Biochemist: The target is an RNA-binding protein from Actinomycetota: MCEAVVFLNRGGELERIMDDVVELKPEGDKLLLVDVFGEQKLVSARISEVELMDHRVVLSETGEG

The starting antibody Fv, numbered sequentially along its heavy (HC) and light (LC) chains, is: VH: EVQLVESGGSVVQPGRALRLSCAASGITSRDPGLYWVRQAPGKGLEWLGVIHLARGDTYYADSVKGRFTISRDNSKNTLYLQMNSLRIEDTAVYYCAKAPVIDPDSGDVDTVWGQGTTVTVSS VL: QSVLTQPRSVSGSPGQSVTISCTGTSSDVGYYNSVSWYQQHPGKAPKFMIYDVSKRPSGVPDRFSGSKSGNTASLIISGLQAEDEADYYCSSLGESYNRVFGGGTQLTVL

Predicted structure:
């Protein structure tokens, strides 16, 4: 299984924002997150860490996009 | 302006098969997941499974795994639910639905459901 | 297939608050952030009311709120209005790539 849990880092605090994520795609100034069910979130963030063996991605807020 | 229209519901005998269709219009590159949900008379919603449109991956609820198959045509405009070995307890209204698209910044949530097609399994 | 446990019915008077519970397991409600609530009026498709336990889509009144503790999610409706009379379903991601719904709760406003 290749899906990941995605966290958003807000000033040092991690918020778990999406489970079972299989795609992260740029969408303008945002990232589009897509889970195995095709549910999507459009977030103002950039990727800061990808931990493939832990199935974990950490995003950081981009202030205003 | 995604629209979903289910069809193919009918009255069938137990043990038979039936294929439902979901005609999708207005699907964009952002709408990669469609799923089937059913609602038996007087009962709650039951999720059945999903297809990821771009990847083609499918996942199923344990209750229908091995009996139901989700597929799509080559144009990706029609989603199918193939139901085999039908049982009386499969009697329900069957909906297709688009997975939600959520923008947490604005609070906008884009969801779409079809109006449903009715399957009755009886002898 | 597992079904999340909801009370069959709840009731309240206009202006009161009610809570609808949704109990799952440590493998669904207790584990996942993706816990949602839907409102369904008769003959209508379900309407998305709460996502990610507690977040409201734009256009959903702030008298609807959600929370969870352990394996139980709660939908709280304050300031009840007549139009809140409907069926309410919770939903969670589940183990083995399932999405699990609750059995539904009929809310009566009297």
């Amino acid at each position: 299984m290749c899906e990941a849990v995605v966290f958003l880092n807000r000033g040092g605090e991690l918020e778990r924002i999406m489970d079972d994520v299989v795609e992260l795609k740029p969408e303008g100034d945002k990232l589009l997150l897509v889970d195995v069910f095709g549910e999507q979130k459009l977030v103002s963030a950039r990727i800061s860490e990808v931990e493939l063996m832990d199935h974990r991605v950490v995003l950081s807020e981009t202030g205003e996009g | 302006e995604v629209q979903l229209v289910e069809s193919g519901g009918s009255v069938v005998q137990p043990g038979r098969a039936l294929r439902l269709s979901c005609a999708a219009s207005g699907i964009t590159s952002r709408d990669p997941g469609l799923y089937w949900v059913r609602q038996a008379p007087g009962k709650g919603l039951e999720w059945l499974g999903v297809i990821h449109l771009a990847r083609g991956d499918t996942y199923y609820a344990d209750s229908v795994k091995g009996r139901f198959t989700i597929s799509r045509d080559n144009s990706k405009n029609t989603l199918y639910l193939q139901m085999n070995s039908l049982r009386i307890e499969d009697t329900a209204v069957y909906y297709c639905a688009k997975a939600p698209v959520i923008d947490p910044d604005s609070g906008d949530v884009d969801t779409v459901w079809g109006q449903g097609t009715t399957v009755t399994v009886s002898s | 297939q597992s079904v999340l446990t909801q009370p069959r019915s709840v009731s309240g008077s206009p202006g009161q608050s009610v809570t609808i519970s949704c109990t799952g397991t440590s493998s669904d409600v207790g584990y996942y952030n993706s816990v949602s609530w839907y409102q369904q009026h008769p003959g209508k498709a379900p309407k998305f009311m709460i996502y990610d336990v507690s977040k409201r889509p734009s256009g959903v009144p702030d008298r609807f709120s959600g929370s969870k503790s352990g394996n139980t999610a709660s939908l709280i409706i304050s300031g009840l209005q007549a139009e809140d009379e409907a069926d309410y379903y919770c939903s969670s991601l589940g183990e083995s790539y399932n999405r699990v719904f609750g059995g539904g709760t009929q809310l009566t406003v009297l």

All structures and outcomes here come from computation, not from experiment.

What does HC G33->P do?

Structural biologist: It ranks about the same as the start, which remains our reference, the best design so far. This CDR-H1 glycine only grazes target F37 and G38. Proline rests against target G38 and Q40, but a hydrogen bond gained at HC H52 comes with one lost at HC R30.

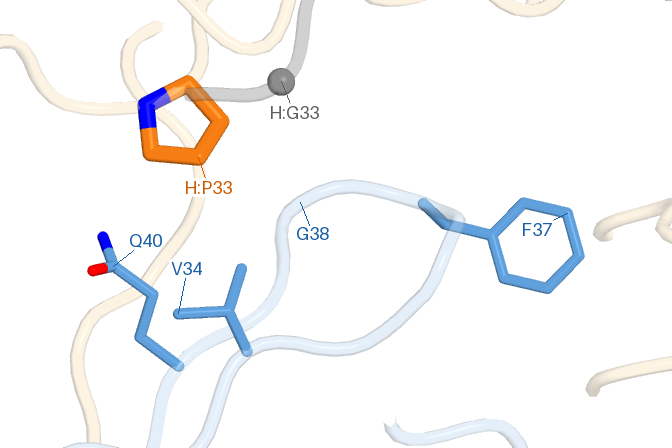
HC G33->P, with the old side chain gray, the new one orange, and target V34, F37, G38 and Q40 blue. The close-ups each come from a single predicted structure, whose polar contacts are dashed; the text counts only contacts that most of the models share.

Biochemist: And next door, HC P32->Y?

Structural biologist: That ranks better and becomes the reference. Tyrosine keeps proline's contacts with target G38 and Q40, reaches V34 and hydrogen-bonds to K25. Its hydroxyl-tipped ring seems to suit this partly greasy, partly polar patch.

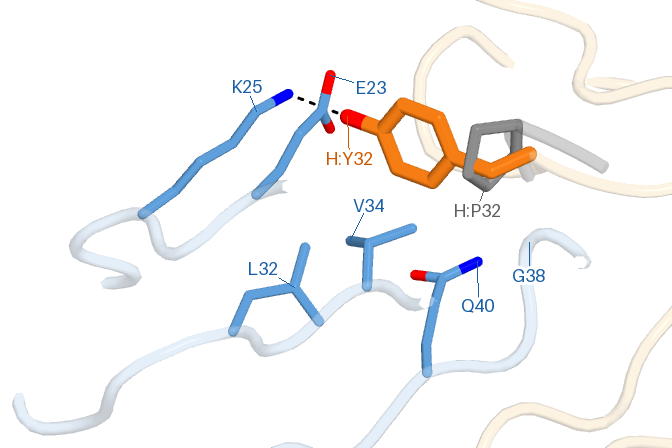
HC P32->Y beside target K25, V34, G38 and Q40.

Biochemist: What about LC Y97->K in CDR-L3?

Structural biologist: Predicted affinity is lower. Tyrosine hydrogen-bonds to target E3 and lies against E3 and V36, while lysine offers only a salt bridge to E3. The charge pair apparently cannot replace the ring's packing.

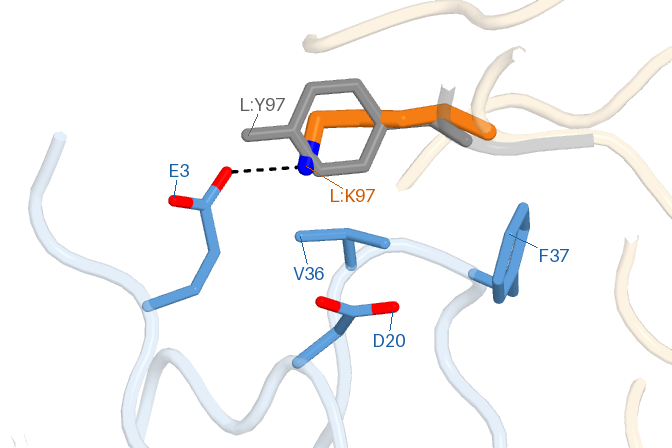
LC Y97->K near target E3 and V36.

Biochemist: How does HC G33->R fare?

Structural biologist: It ranks level with the reference. Unlike glycine, arginine pairs with target E23 and hydrogen-bonds to Q40. However, it sits near the positive target K25, and HC Y32 loses its hold on target K25 and V34, so the effects may cancel.

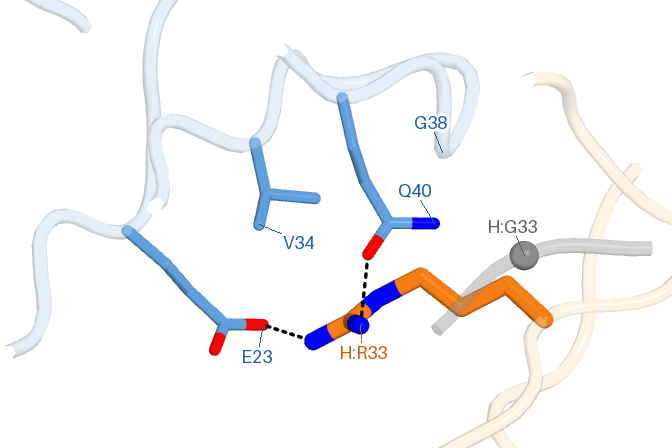
HC G33->R with target E23, V34 and Q40, the old binder superposed on the new pose.

Biochemist: What happens with HC R30->K + LC D52->N?

Structural biologist: This mutant is far less likely to bind, by the model. In the reference, HC R30 forms a salt bridge with target E27, and LC D52 with target K41. The mutant cannot be placed reliably, so its contacts are unknown, and neither substitution can be blamed alone.

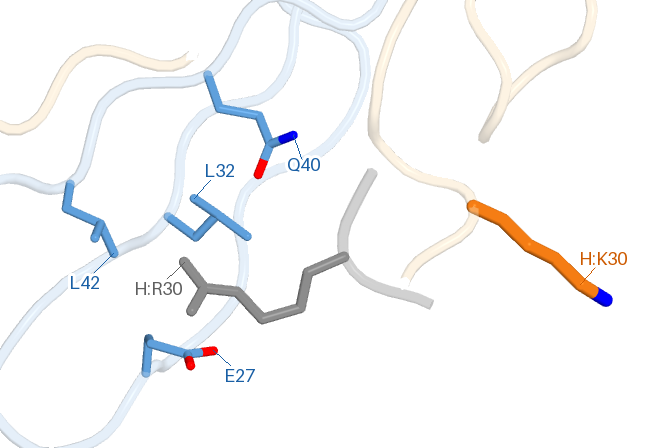
HC R30->K with target E27 and Q40, the mutant overlaid on the reference pose.

Biochemist: And HC P104->I in CDR-H3?

Structural biologist: It ranks far better and is the new reference. Proline merely brushes target L42, whereas isoleucine makes a backbone hydrogen bond with it and nestles against target K41 and V43. Proline lacks a backbone NH, so the gain plausibly combines better strand pairing with hydrophobic packing.

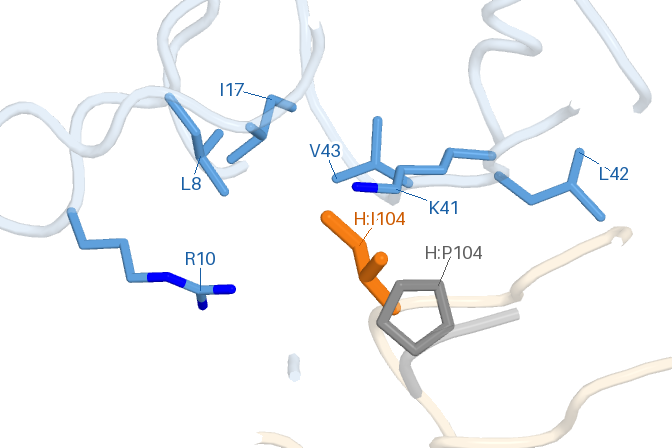
HC P104->I alongside target K41, L42 and V43.

Biochemist: What does HC H52->N do in CDR-H2?

Structural biologist: Predicted affinity is essentially unchanged. Histidine leans on target V36 and G38, while asparagine hardly reaches them, suggesting that this packing contributes little.

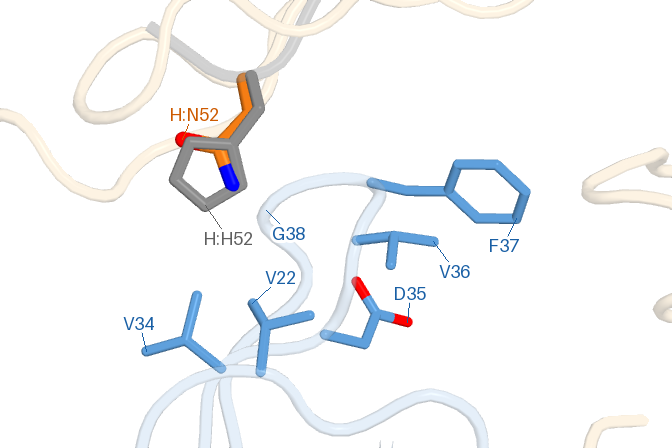
HC H52->N near target V34, D35, V36 and G38.

Biochemist: How about HC D103->F + LC Y97->M?

Structural biologist: The pair is predicted to destabilize the complex greatly. HC F103 still touches target L42 but loses aspartate's salt bridge to K30. LC M97 still meets target E3 and V36 but gives up the E3 hydrogen bond and the F37 contact. The polar losses may be responsible, though I cannot apportion the cost.

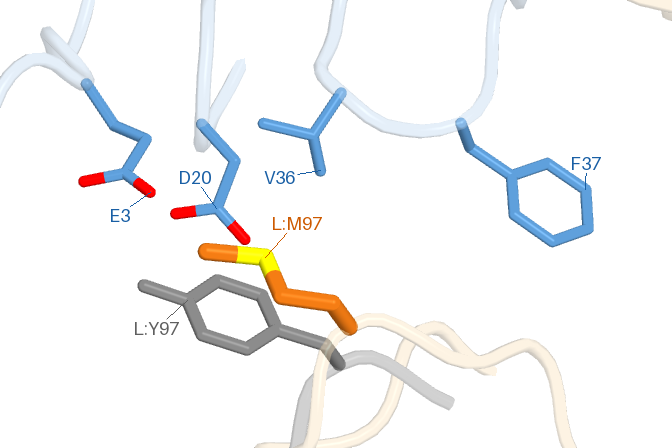
LC Y97->M with target E3, V36 and F37.

Biochemist: And HC Y59->H?

Structural biologist: Its rank hardly moves. The smaller ring largely withdraws from target V36 and F37, while HC Y35 gains a hydrogen bond to target E39, possibly compensating.

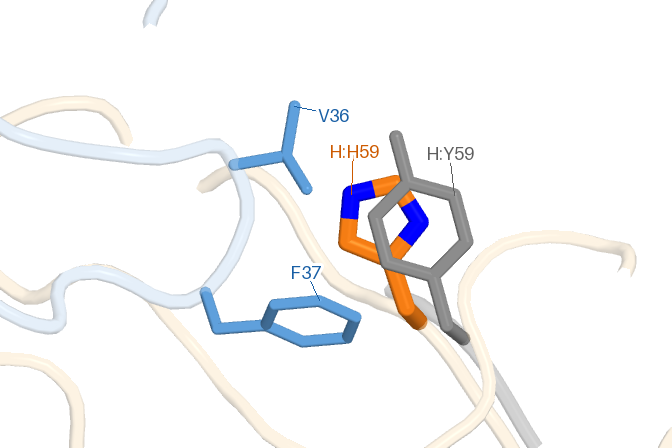
HC Y59->H beside target V36 and F37.

Biochemist: What of LC K55->Y in CDR-L2?

Structural biologist: It is about as likely to bind, by the model. A salt bridge to target E15 becomes a hydrogen bond, so a charge here seems optional.

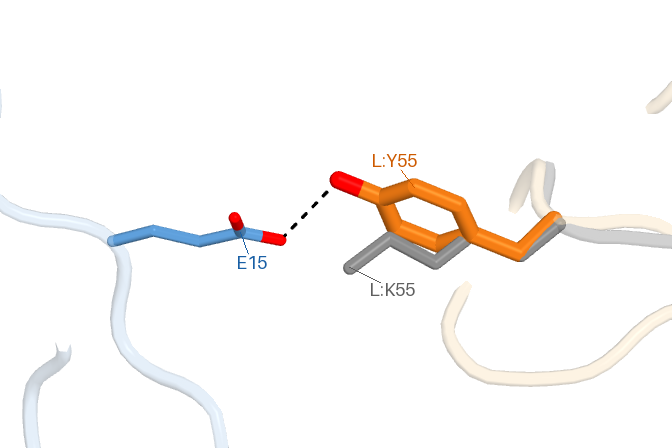
LC K55->Y with target E15.

Biochemist: What comes of HC H52->W + LC Y97->K?

Structural biologist: They rank about the same as the reference, so neither is kept. Tryptophan extends beyond histidine's footprint to target V22, E23, V34 and D35, while lysine again trades packing for a salt bridge to target E3. Since that lysine alone ranks worse in an earlier background, tryptophan may be offsetting it.

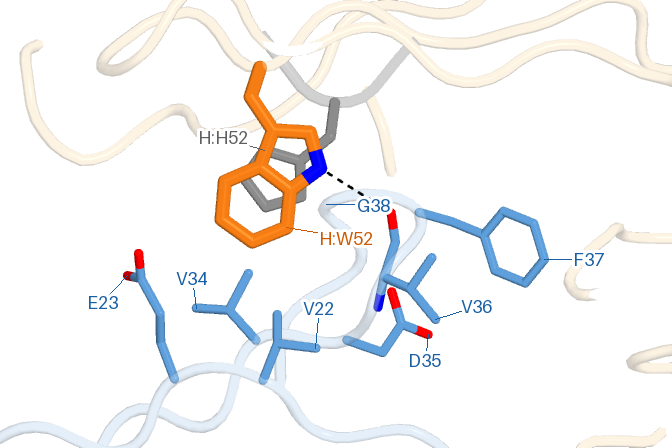
HC H52->W among target V22, E23, V34, D35 and V36.

Biochemist: And LC N33->L + LC L93->A?

Structural biologist: Predicted affinity is higher, and both enter the reference. In CDR-L1, asparagine's hydrogen bond to the target R16 backbone gives way to leucine lying against target R16 and I17, with a backbone hydrogen bond to D19. In CDR-L3, alanine keeps the contact with target F37. The added nonpolar packing may help, but neither substitution is seen alone.

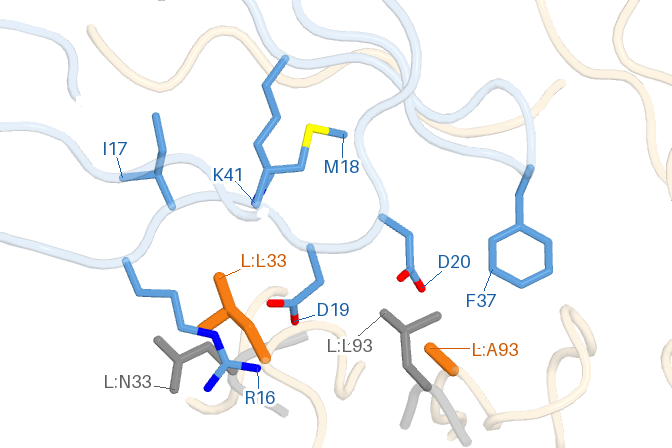
LC N33->L + LC L93->A with target R16, I17, D19 and F37.

Biochemist: What does LC R99->I do?

Structural biologist: It is predicted to leave the complex about as stable. Isoleucine retains the contact with target F37 and drops the salt bridge to E39, which therefore looks dispensable.

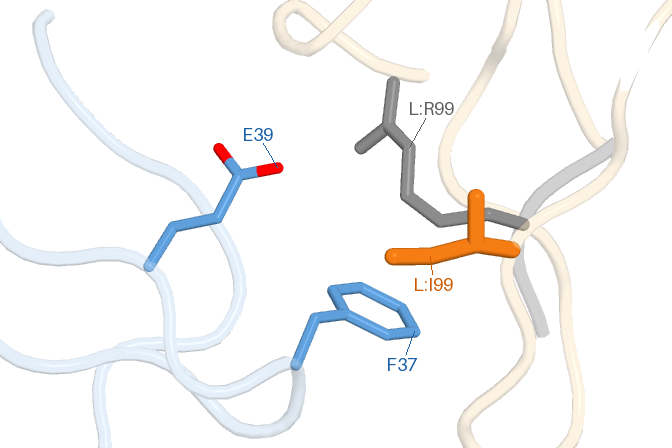
LC R99->I near target F37 and E39.

Biochemist: How does HC I104->P fare in this background?

Structural biologist: It ranks worse. Proline touches target V43 but loses I17, K41 and the backbone bond to L42. Neighboring HC D105 also loses its salt bridge to target K30. That supports a role for strand pairing here.

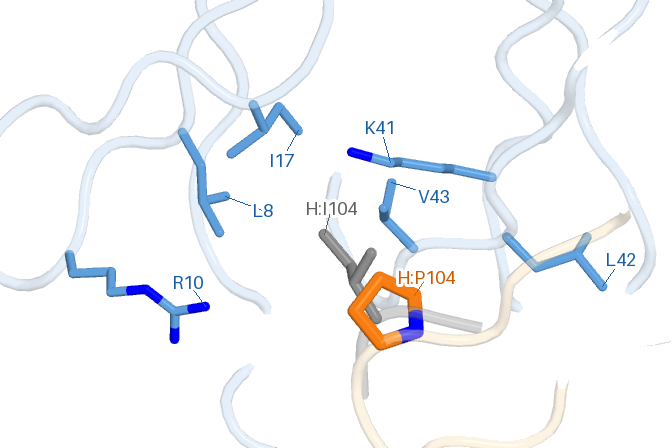
HC I104->P beside target I17, K41, L42 and V43.

Biochemist: And HC Y35->P?

Structural biologist: Predicted affinity stays about level. Tyrosine's hydrogen bond to target E39 disappears and proline makes no lasting contact, so that bond seems to add little.

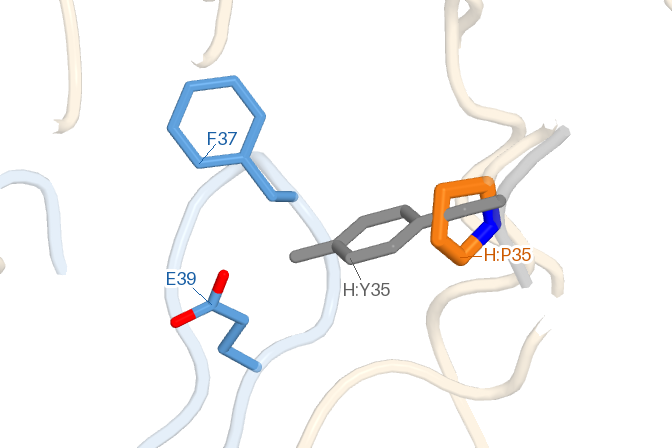
HC Y35->P with target F37 and E39.

Biochemist: What about HC I104->T?

Structural biologist: It is predicted to destabilize the complex. Threonine preserves the backbone bond to target L42 and the K41 contact but loses I17 and V43, and HC D105 loses some contact with target V43 and S44. Backbone pairing thus appears insufficient without isoleucine's larger hydrophobic side chain.

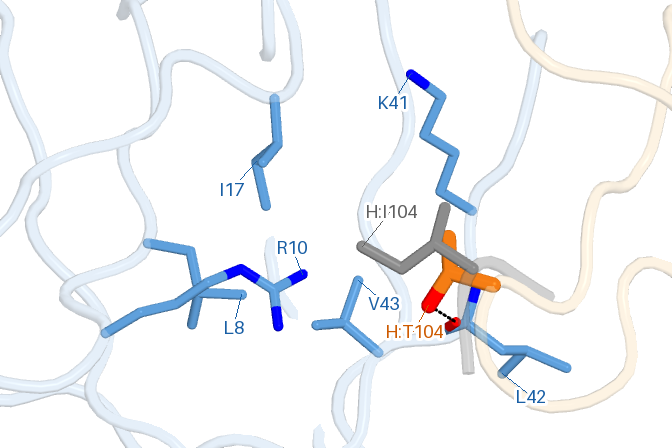
HC I104->T near target I17, K41, L42 and V43.

Biochemist: What happens with HC Y35->F?

Structural biologist: The mutant ranks much like the reference. Removing the hydroxyl removes the bond to target E39, and HC R30 also parts from target E27, without evident cost.

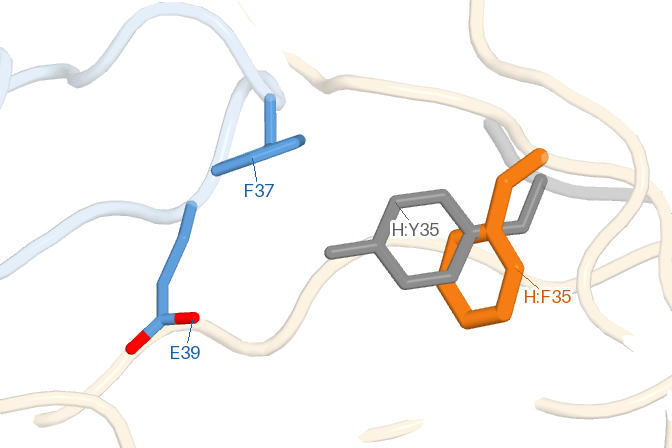
HC Y35->F beside target F37 and E39.

Biochemist: And HC Y35->N?

Structural biologist: By the model, binding is about equally likely. Asparagine makes no steady contact in place of the bond to target E39, and the HC R30 salt bridge again lapses. Neither ring nor hydroxyl seems necessary here.

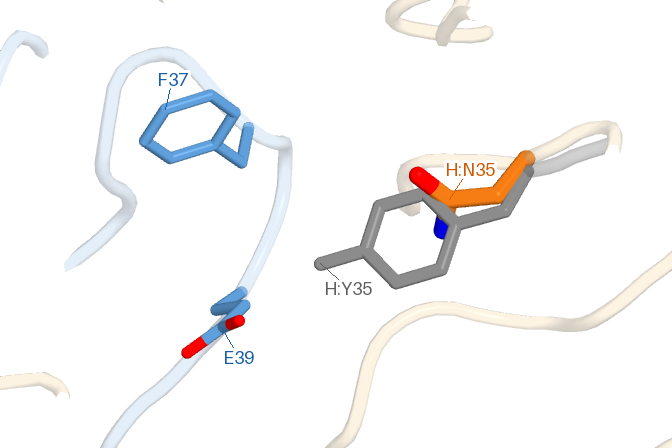
HC Y35->N near target F37 and E39.

Biochemist: Which design is best overall?

Structural biologist: The one carrying HC P32->Y + HC P104->I + LC N33->L + LC L93->A. It ranks far better than the start, and its interface is confidently predicted. Its sequence is: VH: EVQLVESGGSVVQPGRALRLSCAASGITSRDYGLYWVRQAPGKGLEWLGVIHLARGDTYYADSVKGRFTISRDNSKNTLYLQMNSLRIEDTAVYYCAKAPVIDIDSGDVDTVWGQGTTVTVSS VL: QSVLTQPRSVSGSPGQSVTISCTGTSSDVGYYLSVSWYQQHPGKAPKFMIYDVSKRPSGVPDRFSGSKSGNTASLIISGLQAEDEADYYCSSAGESYNRVFGGGTQLTVL

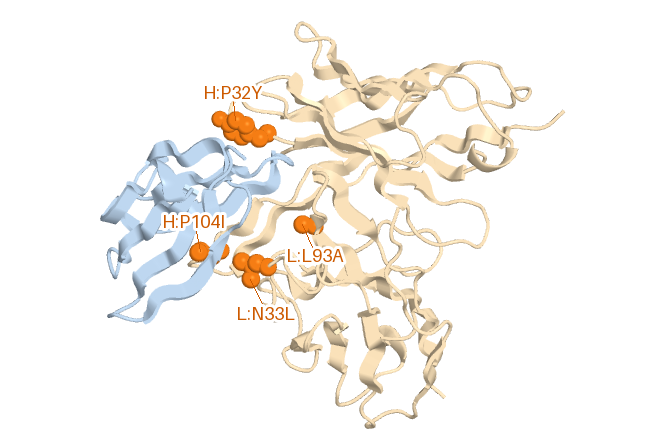
The whole final complex, with the target pale blue, the binder pale orange and side chains that differ from the start as orange spheres.

Biochemist: So what does this target want from a binder?

Structural biologist: The predictions favor a CDR-H3 whose backbone pairs with the target strand at Q40 and L42, through HC P100, I102 and I104. HC position 104 does best with both a free backbone NH and a hydrophobic side chain reaching target I17 and V43.

Around that core, they favor tyrosines that both pack and hydrogen-bond: HC Y32 at target V34 and K25, and LC Y97 at target V36 and E3. LC L33 against target R16 and I17 is favored together with the small LC A93 at target F37.

It seems prudent to keep HC D103 and LC D52 acidic, facing target K30 and K41, and to retain HC R30, although the evidence comes from double mutants. HC positions 33, 35, 52 and 59 and LC positions 55 and 99 tolerate the substitutions tried, without gain. The predictions argue against proline or threonine at HC 104, and against trading the well-packed ring of LC Y97 for a salt bridge alone.